The target is an endolysin, or one domain of it, from a class of phage enzymes that degrade the bacterial cell wall. Its site for the binder comprises an N-terminal helix, the loop that follows it and neighbouring surface.

Target sequence: MQLNDKGKDLIKFYEGCKLVAYKCSANHDTIGFGNTFYEDGTKVKPGDKISQERANDLFNIIAKDFADKVAPLVKSPVTPNQFGALVSFAYNAGIGNLKSSTLLKKVNANPNDPSIALEFAKWDKAGGKVLAGLTKRRASESKLYFTP

Starting minibinder, 88 residues: DEFDEKDLEKLMNFLNKMEKGLVNPKLAVDVSVNAGNDTYSFKQKPDGSPTFSTTDDKVFELYKDIKMADDPEEIKKIMKDFKKELKQ

Here is the predicted structure of the unmutated complex.
Amino acid sequence: MQLNDKGKDLIKFYEGCKLVAYKCSANHDTIGFGNTFYEDGTKVKPGDKISQERANDLFNIIAKDFADKVAPLVKSPVTPNQFGALVSFAYNAGIGNLKSSTLLKKVNANPNDPSIALEFAKWDKAGGKVLAGLTKRRASESKLYFTP
Amino acid sequence: DEFDEKDLEKLMNFLNKMEKGLVNPKLAVDVSVNAGNDTYSFKQKPDGSPTFSTTDDKVFELYKDIKMADDPEEIKKIMKDFKKELKQ
């Protein structure tokens, strides 16, 4: 399974692209489209700068790595949009959180279960607080999931 | 300080075009500018999500704030407040 353009665009929209390293809300050095590591596993460092072309290449490499890790977790016949929504979730919330989630359990039981929308919506917190940005991101992922 | 009146005008024009795209998802937008030591790019296809990139910490935070907005009127208010602060 490959991450489609709609899934990539969704991730890029919510991450935005920063060409000079900054501290994310979790205090990690971050660059490009929400990347805390480069493709060789080295950490982003304060003051790092990259070109737009490098940011695009890094995104495609890292997003493919996320897709490759999500694919074996999906045991049901999902559409490209459903897969893209799950990869977008994992990109933000983490592979481990997807793997242990009721969201994934329901996808694997029946990928067309309408209650899957509610499972996306549950993941709206950082540090125990609901963040409006996460609420919107989960809703956008749910919308993509249910787009044919 | 390398940020002059021409740089402010370029950034203001960029922000205006970005706002038009953000409040109208069907509008095609492709704008890129350099202002001072910073770069800014916003690209939107009529049926796709936009892509935004910058070197500027403040404008990146503006983008993150806009992603939290509920509707076009909230986007316009956030943008209006930022543009006003930028001129100060």

All structures and effects on binding are computed rather than measured, reflecting a prediction model's assessment of the interface. Initially, binder strand 3 pairs with the backbone of target Cys17 and Leu19, while binder helix 2 lies across target Phe13 to Lys18. Each mutant is made from the running best, and substitutions are carried forward only where stated.

## Mutant 1: Phe60Ala and Lys67Ala

Two helix 2 residues become alanine: Phe60, which rests on target Gly16, Cys17, Lys18 and Tyr22, and Lys67, which lies against target Phe13 and Tyr14 and hydrogen-bonds to the Tyr14 backbone. With both substitutions applied, binding is predicted to fall sharply. No reliable bound arrangement emerges. Lost packing is a likely cause, but the two effects cannot be separated.

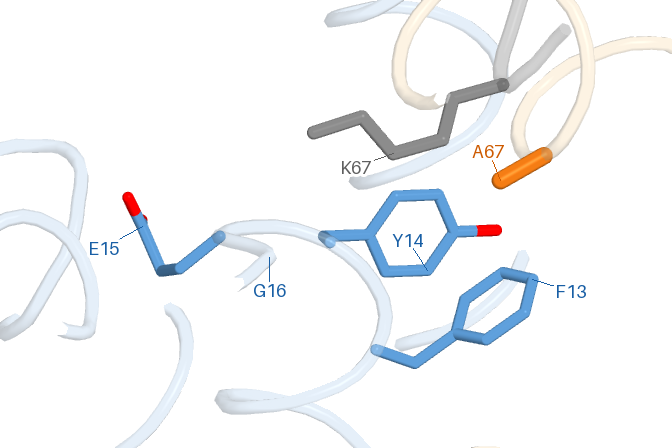
Lys67Ala near target Phe13, Tyr14, Glu15 and Gly16, with the old side chain gray, the new one orange and target residues blue. Here and below, any dashes link polar atoms that lie close in one sampled model; the text counts only contacts that most of the models share.

## Mutant 2: Phe60Tyr

Phe60Tyr adds a hydroxyl to the ring covering target Gly16 to Lys18 and Tyr22. The predicted direction of binding is downward. Tyrosine keeps these contacts and adds hydrogen bonds to target Tyr22 and the Glu15 backbone. The new bonds may not repay the cost of removing water from the hydroxyl.

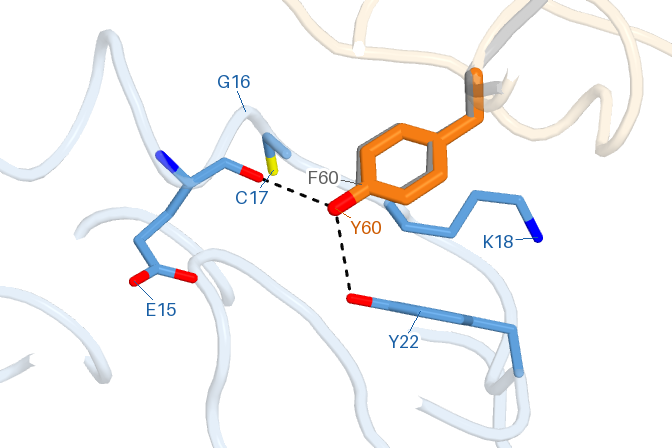
Phe60Tyr with target Glu15 to Lys18 and Tyr22.

## Mutant 3: Phe52Leu

Phe52Leu alters a strand 3 residue that meets target Cys17 through a backbone hydrogen bond. Upon substitution, the complex is expected to form less readily. The bond persists, so target contacts do not explain the result.

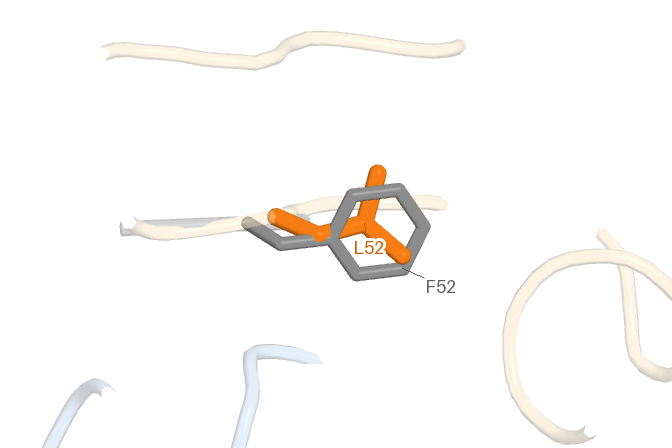
Phe52Leu, with no target residue near enough to be drawn.

## Mutant 4: Met68Ala

Met68Ala shortens a helix 2 side chain that only grazes target Ala132, Gly133 and Lys136. This variant is predicted to bind better than the running best and is carried forward. Alanine sits against target Ala132, suggesting that a compact side chain fits this helical surface more easily than a long, flexible one.

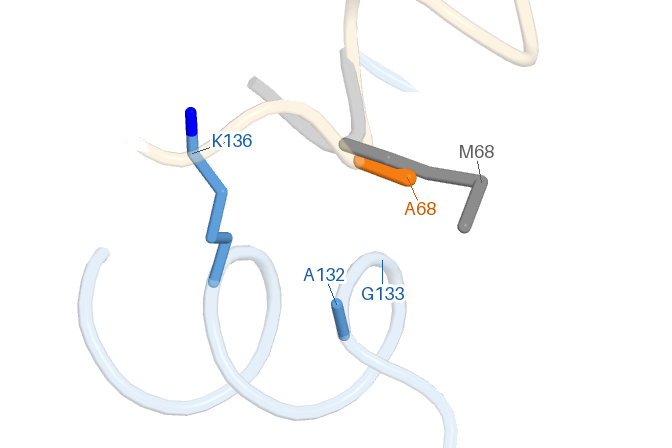
Met68Ala with target Ala132, Gly133 and Lys136.

## Mutant 5: Phe60Ile

Phe60Ile replaces the ring over target Gly16 to Lys18 and Tyr22 with a branched aliphatic group. Per the model, this probably lowers affinity greatly. The binder can no longer be placed with confidence. Hydrophobicity alone seems insufficient here, perhaps because a flat ring lies better on the backbone exposed at the target's glycine.

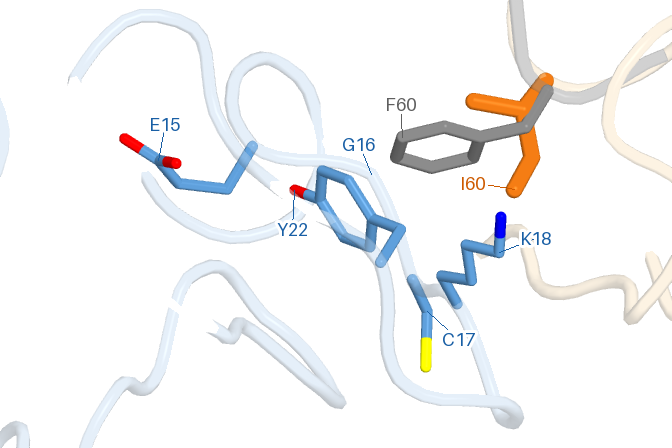
Phe60Ile with target Glu15 to Lys18 and Tyr22.

## Mutant 6: Pro50Ala

Pro50Ala changes a strand 3 residue in contact with target Phe13. The predicted outcome is a gain of affinity, and the substitution is kept. Alanine retains that contact, while binder Thr51 regains its starting contact with target Phe33 and binder Ser49 leaves target Phe13. Removing proline's backbone constraint may let the strand settle more favorably.

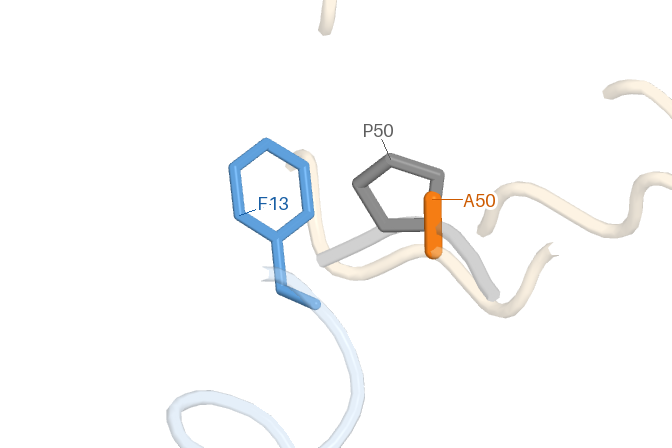
Pro50Ala beside target Phe13.

## Mutant 7: Ala50Met

Ala50Met lengthens the side chain just placed against target Phe13. If it is applied, binding is expected to drop steeply. Methionine still touches Phe13, but binder Ala68 loses target Ala132. The extra bulk may displace the binder enough to disturb another part of the interface.

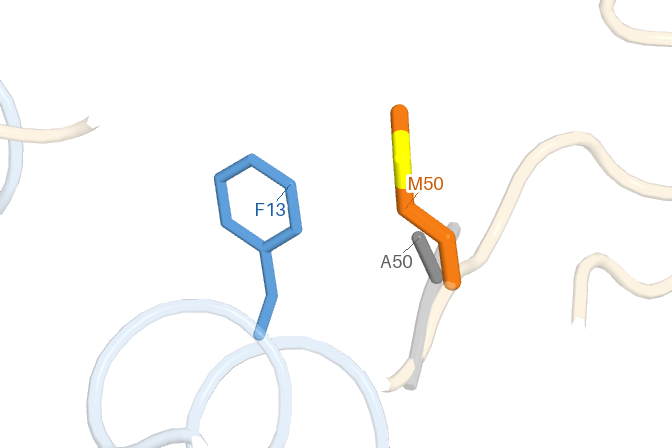
Ala50Met beside target Phe13.

## Mutant 8: Thr51Val and Lys67Ile

Thr51Val removes a strand 3 hydroxyl beside target Phe33, and Lys67Ile removes a helix 2 charge beside target Phe13 and Tyr14. Computed binding moves upward, and both substitutions enter the running best. These contacts remain, binder Val51 also reaches target Lys12, and Leu22 in binder helix 1 now meets target Phe13. Nonpolar side chains plausibly suit these aromatic surfaces, although neither substitution can be credited alone.

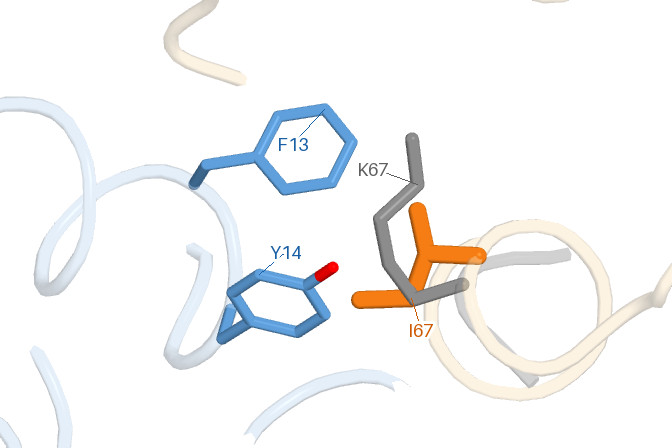
Lys67Ile with target Phe13 and Tyr14.

## Mutant 9: Lys64Gln

Lys64Gln neutralizes a helix 2 residue that hydrogen-bonds to the backbone of target Tyr14 and Glu15. The complex is predicted to form about as readily as before. Glutamine keeps only the Glu15 bond, suggesting that a neutral donor suffices.

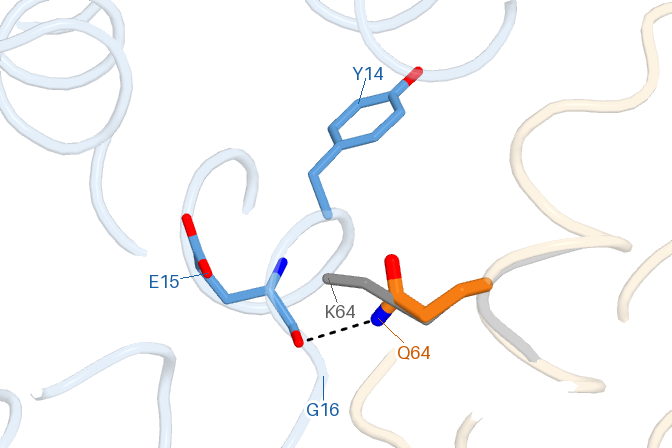
Lys64Gln with target Tyr14, Glu15 and Gly16.

## Mutant 10: Ala68Val

Ala68Val enlarges the helix 2 residue resting on target Ala132. In the model, this variant performs on par with the running best. Valine additionally touches target Gly133, while binder Leu22 loses target Phe13. The position apparently accepts a little more volume without benefit.

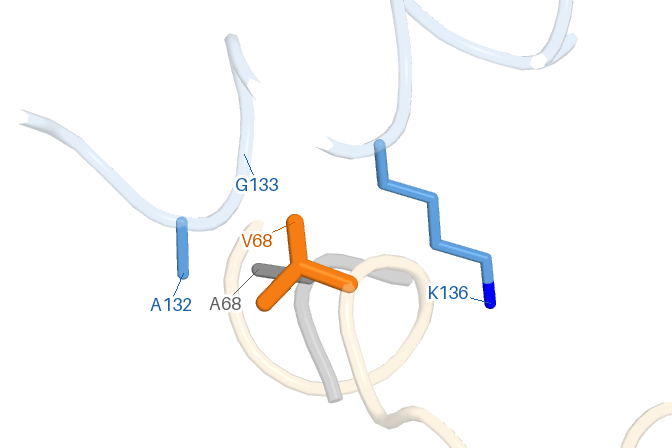
Ala68Val with target Ala132, Gly133 and Lys136.

## Mutant 11: Ile67Tyr

Ile67Tyr introduces a ring where isoleucine contacts target Phe13 and Tyr14. According to the model, it probably lowers affinity. Tyrosine touches target Tyr14 and Gly133 and hydrogen-bonds to the Tyr14 backbone, but leaves Phe13. Binder Leu22 also loses target Phe13, and binder Thr55 loses target Leu19. The lost nonpolar packing likely outweighs the added bond.

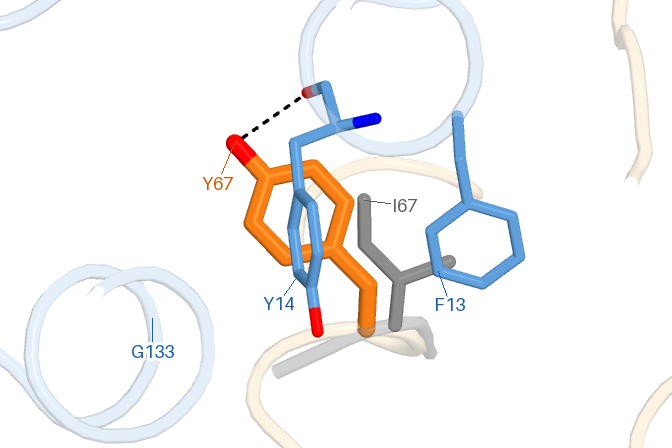
Ile67Tyr with target Phe13, Tyr14 and Gly133.

## Mutant 12: Leu22Met

Leu22Met makes the helix 1 side chain touching target Phe13 more flexible. The prediction is essentially no change in affinity. Methionine makes the same contact, so either hydrophobic residue appears adequate.

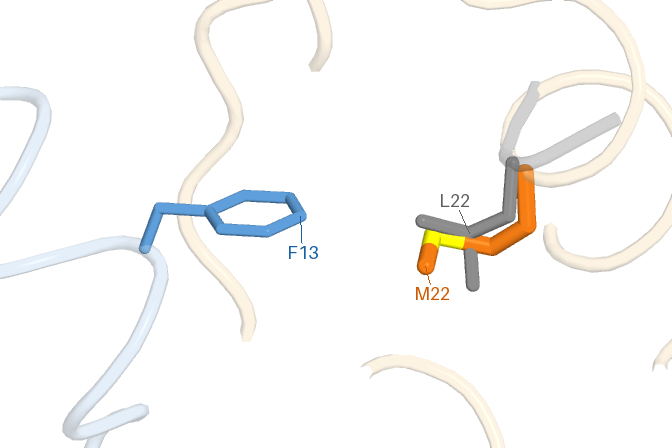
Leu22Met beside target Phe13.

## Mutant 13: Ser53Leu and Tyr63His

Ser53Leu replaces a strand 3 residue that touches target Cys17 and hydrogen-bonds to target Gln52. Tyr63His replaces a helix 2 residue that covers target Gly16 and hydrogen-bonds to the target Phe13 backbone. With both applied, predicted binding falls greatly. The model finds no dependable placement for the binder. Leucine cannot make serine's side-chain bond and may crowd the strand pairing, while histidine has less reach than tyrosine; either or both could be responsible.

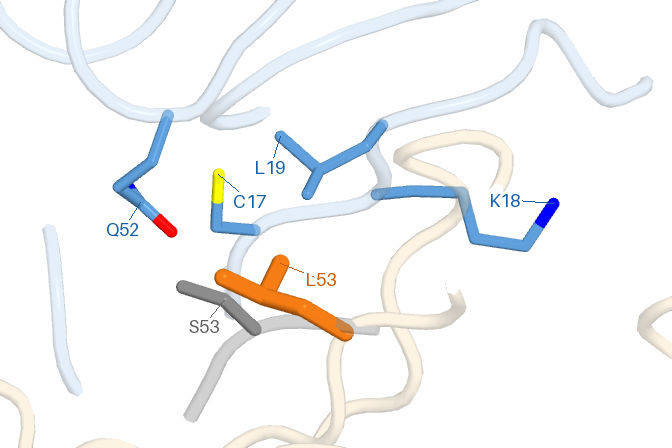
Ser53Leu, with the variant laid onto the earlier design's pose, near target Cys17, Lys18, Leu19 and Gln52.

## Mutant 14: Phe52Leu and Thr55Ser

Phe52Leu, at the backbone pairing with target Cys17, is combined with Thr55Ser, which trims a loop residue touching target Leu19 and Val20. Predicted binding stays roughly level. The pairing holds, Ser55 trades the packing for a bond from its backbone to target Lys18, and binder Leu22 loses target Phe13. Because Phe52Leu alone is unfavorable in mutant 3, either Thr55Ser or the substitutions kept since may offset it.

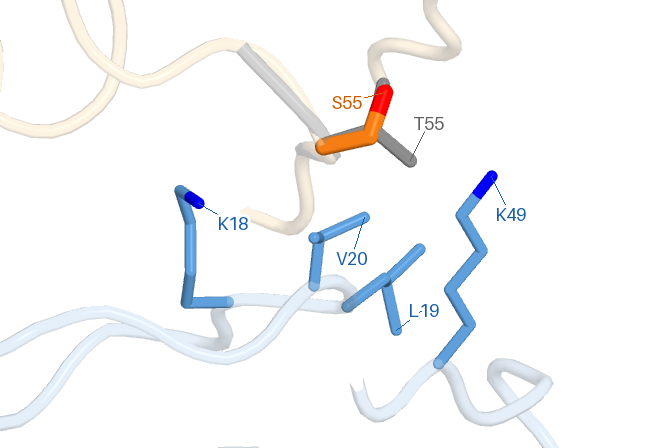
Thr55Ser with target Lys18, Leu19, Val20 and Lys49.

## Mutant 15: Tyr63Thr

Tyr63Thr removes the side chain that covers target Gly16 and bonds to the target Phe13 backbone. Upon this substitution, the complex is expected to form less readily. Threonine makes no persistent target contact, and binder Leu22 loses target Phe13. Although it retains a hydroxyl, threonine is probably too short to span the gap.

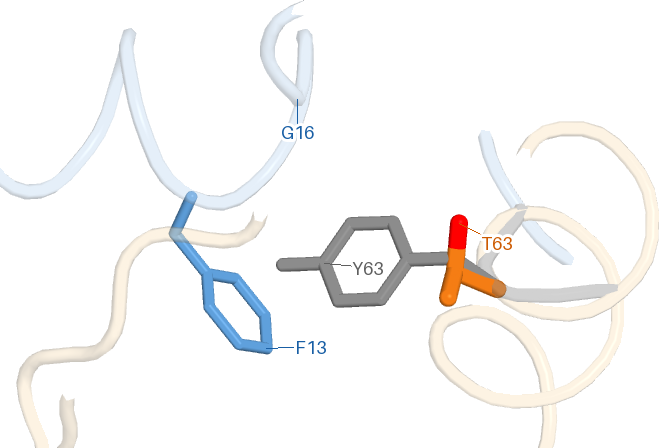
Tyr63Thr with target Phe13 and Gly16.

## Mutant 16: Asp57Glu and Phe60Ile

Asp57Glu lengthens the helix 2 residue salt-bridged to target Lys18, while Phe60Ile removes the ring over target Gly16 to Lys18 and Tyr22. The variant is predicted to bind worse than the running best. Glu57 touches target Tyr22 instead of forming the bridge, Ile60 reaches only target Gly16 and Lys18, and binder Lys64 loses its bonds to the target backbone. Mutant 5 suggests that isoleucine contributes to the loss; the effect of glutamate alone is unknown.

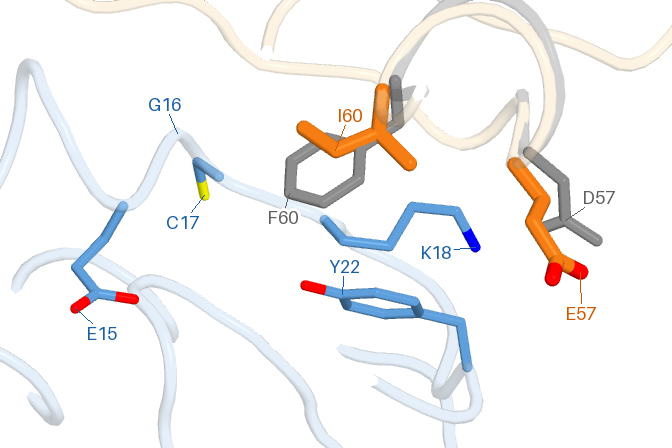
Phe60Ile and Asp57Glu with target Glu15 to Lys18 and Tyr22.

## Mutant 17: Lys64Arg

Lys64Arg preserves the charge of the residue bonded to the backbone of target Tyr14 and Glu15. Per the model, it probably does not alter affinity. Arginine only brushes target Tyr14, Glu15 and Tyr22, which suggests that hydrogen bonds from this position, including glutamine's in mutant 9, contribute little.

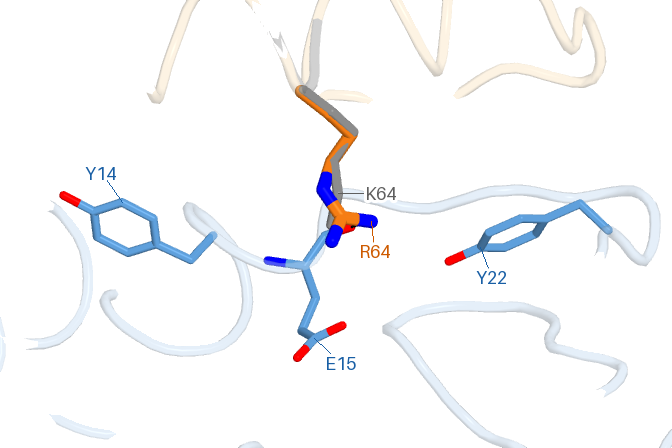
Lys64Arg with target Tyr14, Glu15 and Tyr22.

## Final design and target preferences

The overall best is mutant 8, which carries Pro50Ala, Thr51Val, Lys67Ile and Met68Ala. It is predicted to bind far better than the starting design, and its interface is modelled with confidence.

Final sequence: DEFDEKDLEKLMNFLNKMEKGLVNPKLAVDVSVNAGNDTYSFKQKPDGSAVFSTTDDKVFELYKDIIAADDPEEIKKIMKDFKKELKQ

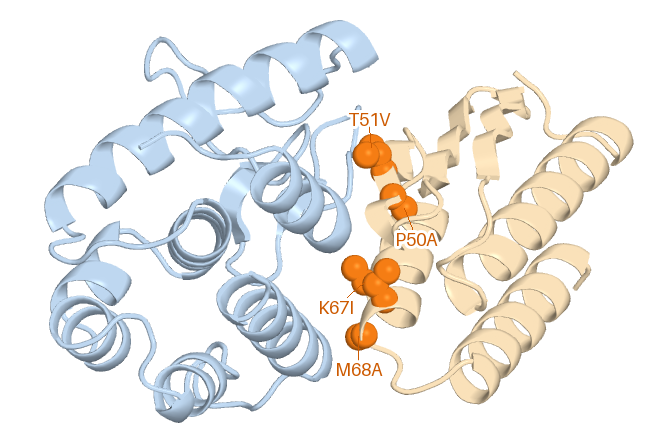
The whole final complex, with the target pale blue, the binder pale orange and side chains that differ from the start as orange spheres.

The predictions favor a binder that pairs the backbone of residues 52 and 54 with target Cys17 and Leu19 and sets aromatic rings over target Gly16. Binder Phe60 is preferred to both tyrosine and isoleucine, and Tyr63 supplies the reach to the target Phe13 backbone that threonine lacks. The favored design also keeps Ser53 bonded to target Gln52 and Asp57 bridged to target Lys18, although neither is tested alone.

Around this core, the predictions favor nonpolar side chains of fitting size: alanine at binder position 50, alanine or valine at 68, and Val51 together with Ile67 against target Phe33, Phe13 and Tyr14. Binder position 22 accepts leucine or methionine, and position 64 accepts lysine, glutamine or arginine. Phenylalanine remains the safer choice at 52. The predictions argue against proline at 50, methionine at 50 or 68, and tyrosine at 60 or 67, where added hydrogen bonds accompany weaker modelled binding.